# Mutating a minibinder against a *Paenibacillus* nucleotidyltransferase

The target was a nucleotidyltransferase family protein from *Paenibacillus alginolyticus*.

Target sequence: MIMPKLIEAKSVKCSTIRSLNQSEISAIHDLYPLIVREFGPIEIILFGSKARGDHTEYSDVDLLIFTSAKDNWTNLSKLSSITFDVNIKYGTGLSCKIANVSQWEDPDYFTLPFPKNVREAAINIVL

Starting binder sequence: NKEIEEHMRYMVRKIENALKKVKKLKNVDPEFLEKLEKTLKIAKNIYKNFKKNQDFLDDDGKFDDAQRFNRKIRKFLKIRRKVKKEQKKQ

Predicted starting complex, target first:
Amino acid sequence: MIMPKLIEAKSVKCSTIRSLNQSEISAIHDLYPLIVREFGPIEIILFGSKARGDHTEYSDVDLLIFTSAKDNWTNLSKLSSITFDVNIKYGTGLSCKIANVSQWEDPDYFTLPFPKNVREAAINIVL
Amino acid sequence: NKEIEEHMRYMVRKIENALKKVKKLKNVDPEFLEKLEKTLKIAKNIYKNFKKNQDFLDDDGKFDDAQRFNRKIRKFLKIRRKVKKEQKKQ
């Protein structure tokens, strides 16, 4: 009924997303608890070419991490470090961005090009 | 400022370790290995120059250097994915 107003995205079980290979699925499953440990509760939104279905063999997996954490350099650095280690472990190209919930609730923000682009094909990943 | 420098330092160490592991693999295409080494060298140069010059950069300049550095990290990972795919074929 009320999906988060932030993104009207279909919820799909991670293992069933056709654009993700087994390594990427495994990487996302490992990534999730590490990010929760660092930032608390999150939602993961798949966007970009793998959400649209126009990806190539070497396309990154574009992930938006909805969290109460601020989108600042300190948190981006922590997220980057976690993501790098997971990518090395699984041989993947996860590309994670922080989506601060308060910012994405702001009407002046979610009408900008990037949030609009995300909403056009976003998939809410359920683990 | 020190957070950006520290980030670059840690990531260079991570990439160095990852490259070392790739060098231990058998039958790695020399072209991919050369590309990985060049990418690491560029990332190290960005870090070295940032460390030297950050006091003369405004916030936009620091952000630009950090973004350039991060693009090299992503390039390294993309090339490594190609190496890993070739290993699976063998």

All structures and binding outcomes described here were computed predictions, and none was measured in an experiment.

## 1. A66H

With A66H, the binder was predicted to hold the target less tightly than its parent, the starting design. Ala66, on the binder's third helix, had rested against target Trp73. Histidine gave up that contact and only grazed target Leu76 and Ser77. Binder His7 also came off Trp73, although binder Glu3 gained some packing against target Thr74. The larger, more polar ring probably fitted poorly where a methyl group had met the indole. The mutation was dropped.

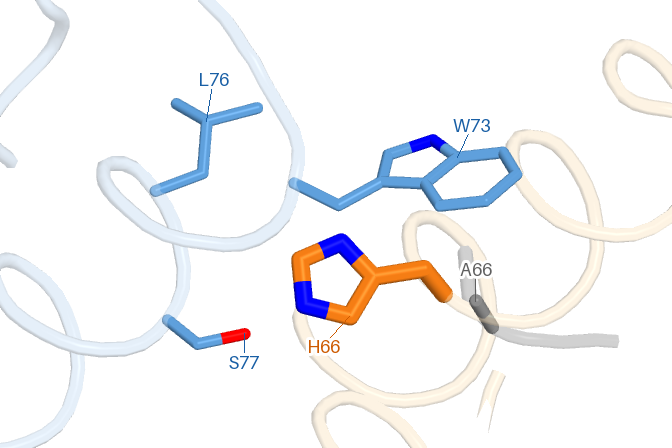
A66H, with the old side chain in gray, the new one in orange, and target Trp73, Leu76 and Ser77 in blue. The close-ups each come from a single predicted structure, whose polar contacts are dashed; only those that persist from model to model count as bonds in the text.

## 2. R80I

Carrying R80I, the binder was expected to bind much like the parent. Arg80, farther along helix 3, had lain against target Ile88 and donated a hydrogen bond to its backbone. Isoleucine kept the nonpolar contact but had no side-chain donor, and binder Lys84 bonded to the Ile88 backbone instead. That handover may explain why the arginine was not missed. The parent was kept.

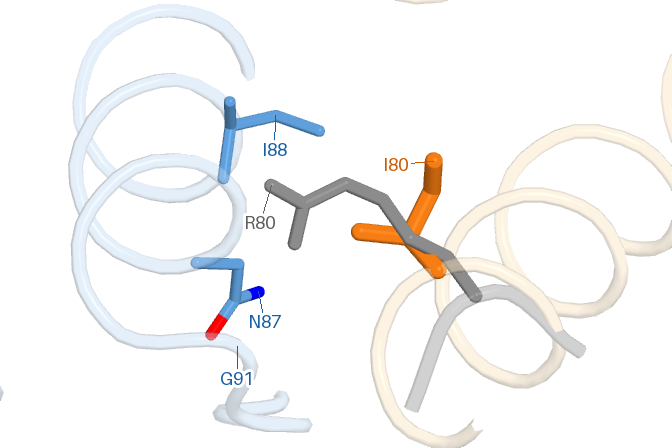
R80I beside target Asn87, Ile88 and Gly91.

## 3. R81F

Predicted binding fell sharply with R81F. Arg81 had reached from binder helix 3 into the target's loops, where it hydrogen-bonded to the Tyr58 backbone, formed a salt bridge with Asp60 and lay along Gly91, Thr92 and Gly93. The variant could not be placed reliably on the target, so its contacts were unknown. Phenylalanine could have made neither polar interaction, and its broad, rigid ring may have been the wrong shape for a site that had held a slender, flexible chain. It was not retained.

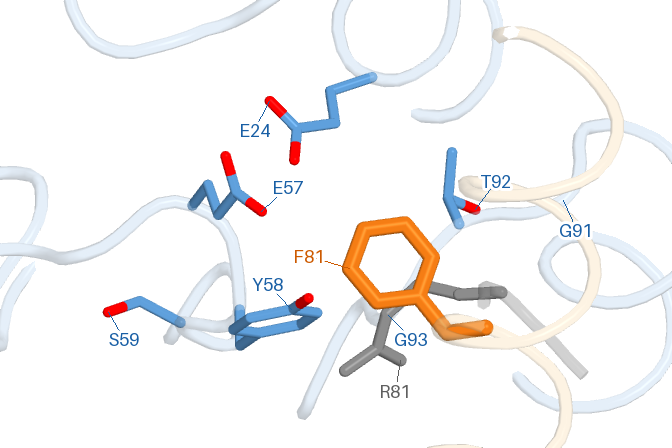
R81F among target loop residues including Tyr58, Gly91, Thr92 and Gly93.

## 4. R81D

With R81D, the modelled binder held the target far less tightly. Again no dependable pose emerged to compare with the arginine's contacts. Aspartate was probably too short to lie along target Gly91 to Gly93, and it would have brought a negative charge toward target Asp60, the arginine's former partner. The starting design remained the parent.

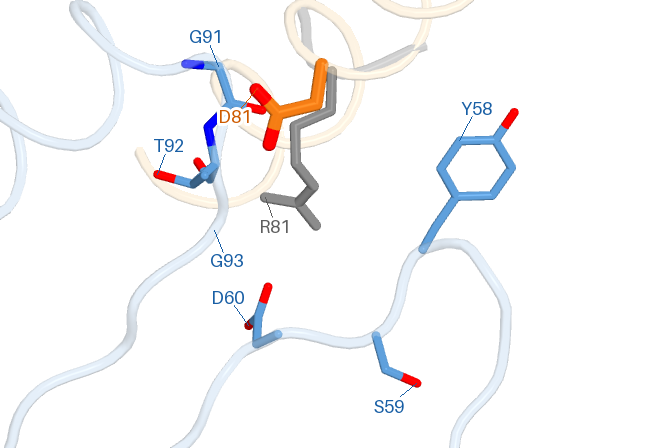
R81D, with the variant laid onto the parent's pose, near target Tyr58, Asp60 and Gly91 to Gly93.

## 5. I4L

Carrying I4L, the binder was predicted to bind far better than the parent. Both isoleucine and leucine at this helix 1 position sat against target Trp73, but the surrounding contacts changed. Binder Asp59 gained a hydrogen bond to Trp73, while binder His7 and Ala66 left that ring. Binder His7 and Met11 picked up target Ser81, and binder Glu3 lost its hydrogen bond to target Thr74.

Leucine branches one carbon farther from the backbone and generally suits a helix better, so it may have let the binder settle more comfortably around the indole. The contacts alone did not explain so large a gain. This variant became the parent.

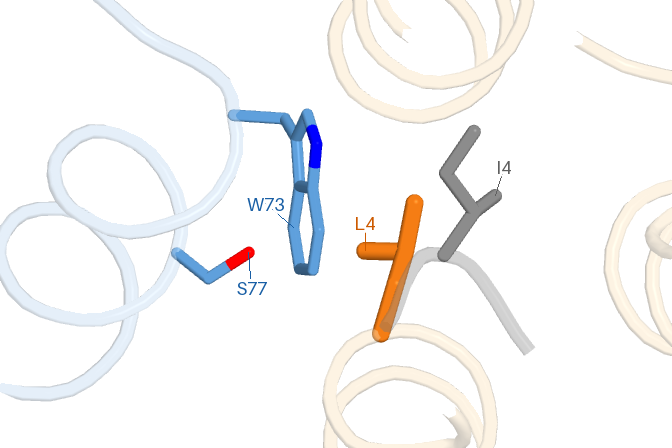
I4L next to target Trp73 and Ser77.

## 6. F63D

Computed binding went down with F63D. Phe63, on binder helix 3, had covered a patch formed by target Asp71, Asn72, Trp73 and Leu76, whereas aspartate only brushed Trp73. Nearby contacts slipped back toward the starting arrangement: binder Ala66 returned to Trp73, and binder Asp59 lost its hydrogen bond to it. The likely cost was the loss of a broad nonpolar face, perhaps compounded by a carboxylate near target Asp71. Phe63 stayed.

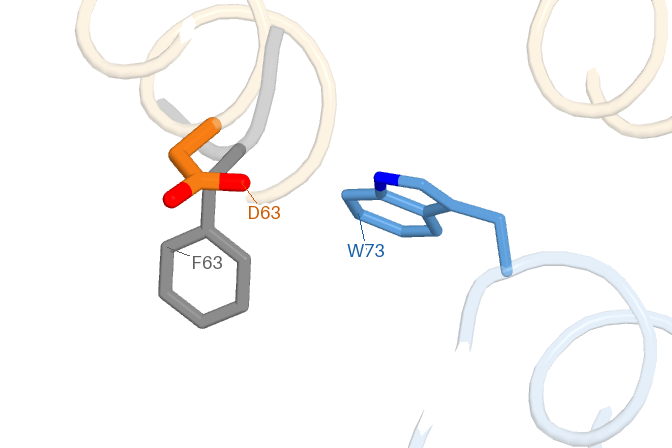
F63D beside target Trp73, with the old binder laid onto the new pose.

## 7. L77A

With L77A, the binder's predicted grip on the target weakened. Leu77 on helix 3 had spanned Phe84, Asn87 and Ile88 of a target helix, and alanine reached only Phe84. Binder Asn70 gained a contact with target Ser80 and binder Arg81 a hydrogen bond to the target Ser59 backbone, but some packing against target Trp73 and Tyr58 was lost. Shortening the leucine probably left a hydrophobic patch underfilled. The variant was set aside.

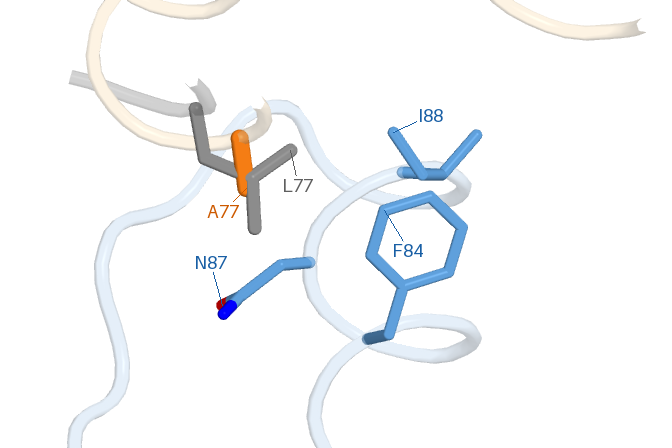
L77A facing target Phe84, Asn87 and Ile88.

## 8. R80H

Carrying R80H, the binder bound better than the parent in the prediction. In this parent, binder Arg80 touched target Ile88 without its earlier backbone hydrogen bond, and histidine preserved that packing. On helix 1, binder Glu3 and His7 regained hydrogen bonds to target Thr74 and Ser77, and binder Lys14 replaced His7 and Met11 against target Ser81. The bond from binder Asp59 to target Trp73 disappeared.

A compact ring may have covered Ile88 with less loss of freedom than a long arginine, though the local contacts did not show why histidine helped when isoleucine had not. R80H was carried forward with I4L.

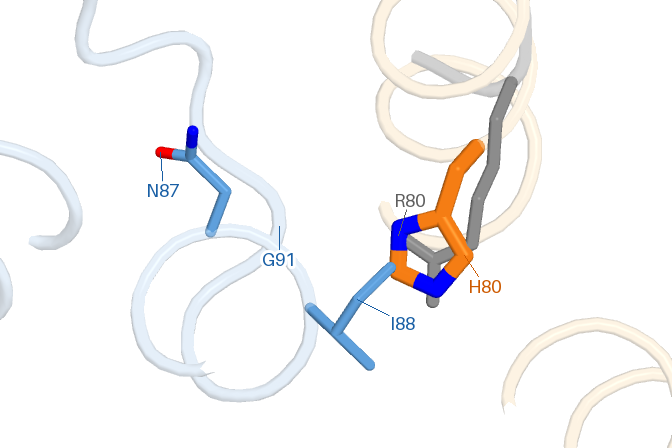
R80H alongside target Asn87, Ile88 and Gly91.

## 9. E3R, F76A and R81Q

Predicted binding dropped steeply with E3R, F76A and R81Q together. In the parent, binder Glu3 had touched target Trp73 and hydrogen-bonded to Thr74, binder Phe76 had met target Phe84, and binder Arg81 had engaged the target loops around Asp60 and Gly91. The variant gave no trustworthy pose. A charge reversal, the removal of a ring and a shorter polar side chain could each have disturbed a different part of the interface, so none could be blamed alone. All three were discarded.

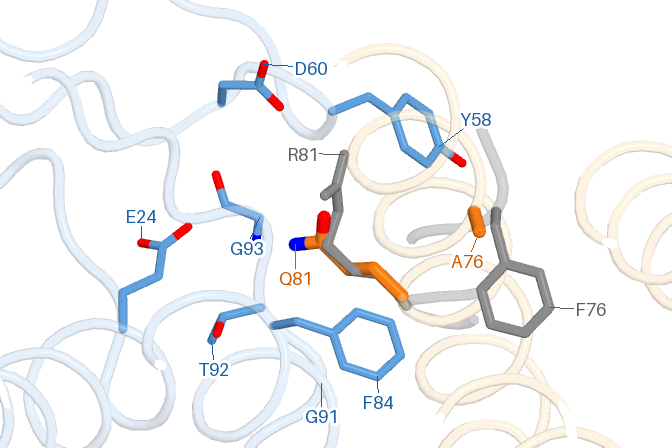
R81Q and F76A with target residues including Tyr58, Asp60, Phe84 and Gly91 to Gly93.

## 10. K89R

With K89R, the binder was predicted to hold the target about as tightly as before. Position 89 lay at the C-terminal end of binder helix 3, and neither lysine nor arginine made a lasting contact with the target. The swap conserved the charge and apparently had little to act on in this parent, which was retained.

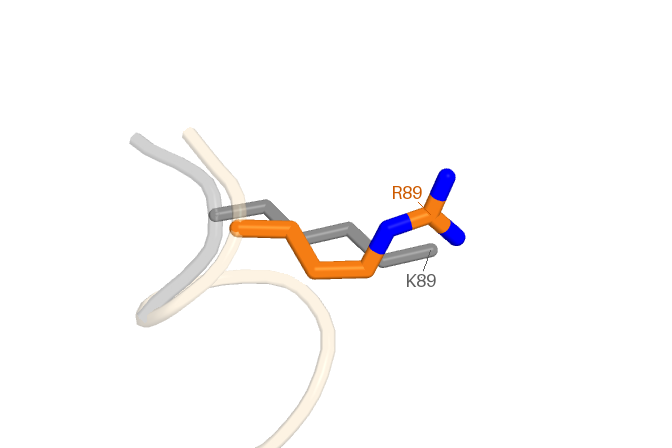
K89R, with no target residue close enough to be drawn.

## 11. K78F, K85I and K88T

Carrying K78F, K85I and K88T, the modelled binder bound about as well as the parent. On binder helix 3, Phe78 settled against target Tyr58, which Lys78 had only skimmed. Binder Ile85 kept the Tyr58 contact but lost the lysine's salt bridge to target Glu57, which paired with binder Lys89 instead. Binder Thr88 did not replace the hydrogen bond from Lys88 to target Ser23. The gains and losses may have cancelled, or each may have been small. None of the mutations was kept.

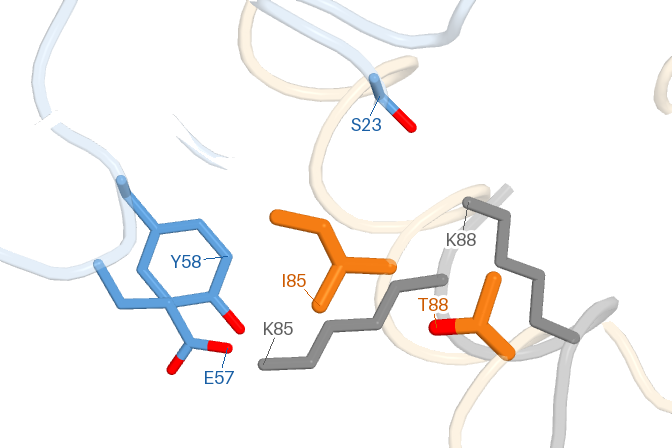
K85I and K88T near target Ser23, Glu57 and Tyr58.

## 12. I73V

Computed binding stayed roughly level with I73V. Ile73 on binder helix 3 had leaned on target Phe84, and valine, one carbon smaller and also β-branched, still did. The extra carbon apparently contributed little. The parent kept its isoleucine.

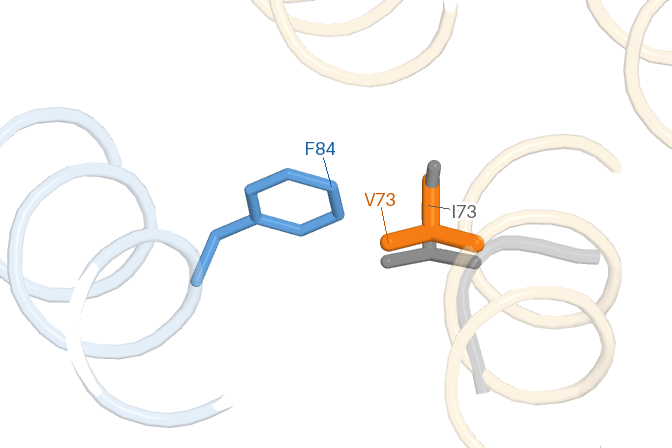
I73V beside target Phe84.

## 13. M11I, L77I and H80E

With M11I, L77I and H80E, the binder was expected to hold the target much less tightly. Binder Ile11 still met target Phe84, and binder Ile77 kept the leucine's partners while adding target Gly91. Binder Glu80, however, lost the histidine's contact with target Ile88. The binder also shifted as a whole, its His7 moving from target Ser77 to Ser80 and Ser81.

Glutamate was plausibly a poor partner for Ile88, and two new β-branched residues may have altered how the helices sat, but these effects could not be separated. The variant was not carried forward.

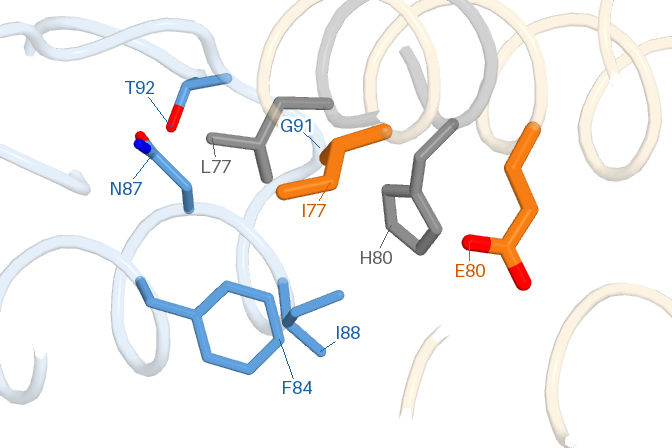
L77I and H80E with target Phe84, Asn87, Ile88, Gly91 and Thr92.

## 14. E3S, M11I and F76W

Carrying E3S, M11I and F76W, the binder was predicted to bind worse than the parent. Binder Ser3 lost the glutamate's contacts with target Trp73 and Thr74. Binder Ile11 stayed on target Phe84, but binder Trp76 no longer touched it consistently as Phe76 had. The pose shifted, and the salt bridge between binder Lys14 and target Asp85 broke.

Serine may have been too short and tryptophan too bulky. M11I had now accompanied two shifts in pose, which was suggestive, although it had not been tested alone. The parent was unchanged.

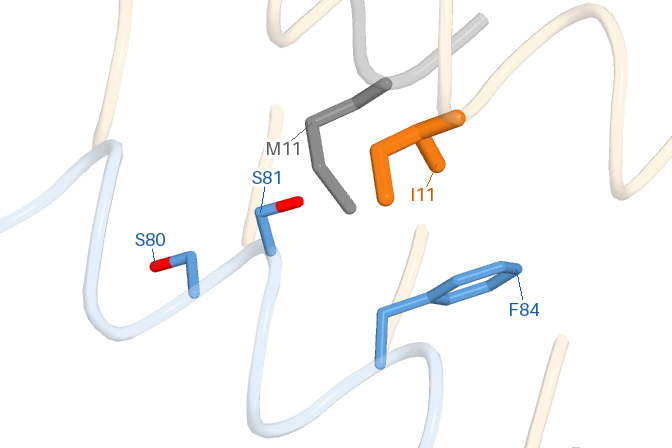
M11I near target Ser80, Ser81 and Phe84.

## 15. F76L

Modelled binding went down a long way with F76L. Phe76 on binder helix 3 had lain against target Phe84, whereas leucine found no persistent partner on the target. This single mutation showed that hydrophobicity alone was not enough in the model. Together with the alanine and tryptophan variants, it suggested that the reach and shape of the phenyl ring mattered, either for meeting Phe84 or for supporting the binder's own helices. Phe76 was retained.

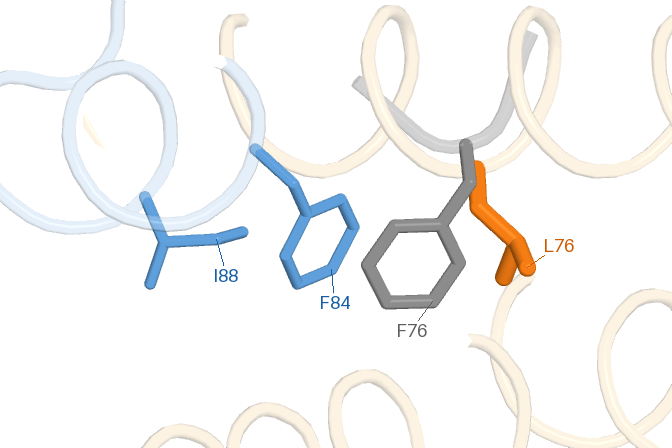
F76L with target Phe84 and Ile88.

## 16. R74E, R81M and K89R

With R74E, R81M and K89R, all on helix 3, the binder was predicted to hold the target more tightly. Binder position 74 remained peripheral, trading a glancing contact with target Asp60 for equally light ones with target Ser95 and Cys96. Binder Met81 gave up the arginine's hydrogen bond and salt bridge but lay against target Tyr58, Gly91 and Thr92. Binder Arg89 now formed a salt bridge with target Glu57, while binder Lys85 switched from that carboxylate to the Glu57 backbone.

The salt bridge to Asp60 was therefore dispensable in this setting. Methionine may have been tolerated because it preserved the long, flexible, nonpolar part of arginine, which phenylalanine, aspartate and glutamine mimic less well. K89R alone had made no clear difference, so any benefit from it presumably depended on its companions. No single mutation could take the credit, and all three were kept.

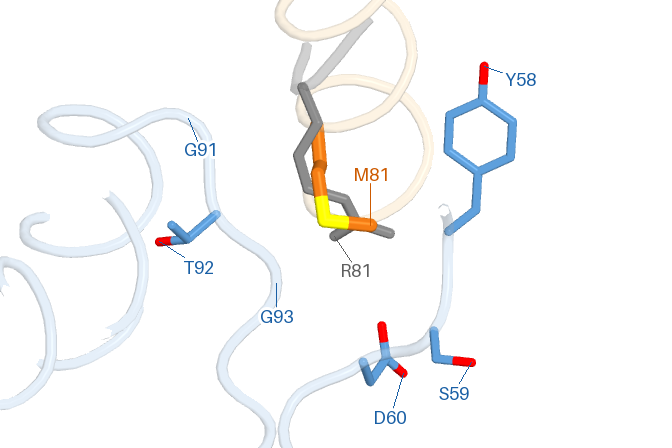
R81M among target Tyr58, Ser59, Asp60 and Gly91 to Gly93.

## The best design

The best design carried I4L, R74E, R80H, R81M and K89R. It was predicted to bind far better than the starting design, and its interface was modelled with confidence.

Final binder sequence: NKELEEHMRYMVRKIENALKKVKKLKNVDPEFLEKLEKTLKIAKNIYKNFKKNQDFLDDDGKFDDAQRFNRKIEKFLKIHMKVKKEQKRQ

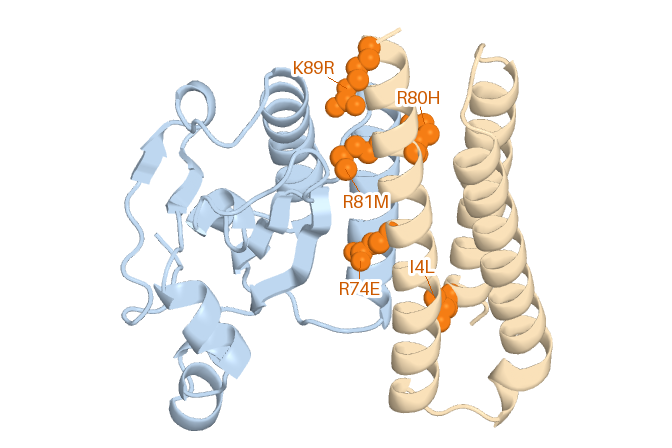
The final complex, with the target in pale blue, the binder in pale orange and the side chains that differ from the start as orange spheres.

## What the target wanted from a binder

The predictions favored a closely fitted hydrophobic center over target Phe84 and Ile88. Binder Met11, Ile15, Ile73 and Leu77 gathered around Phe84, with binder Lys14 bridging to target Asp85 alongside. Position 73 tolerated valine, but position 77 did best with leucine and position 76 with phenylalanine, even though Phe76 was not among the final design's steady contacts. Histidine was the preferred residue at binder position 80, against Ile88.

Around target Trp73, they favored leucine at binder position 4, the aromatic Phe63 and the small Ala66. At the target's loops, the best combination placed a long, flexible side chain at binder position 81 and basic residues near target Glu57, although the binder's lysines at 78, 85 and 88 could be replaced together at little predicted cost.

The changes to avoid, by these predictions, were histidine at binder position 66, aspartate at 63, leucine at 76, alanine at 77, and a rigid ring or short acid at 81. Isoleucine at 11, glutamate at 80 and replacements for Glu3 also deserved caution, though they had fared poorly only in the company of other mutations.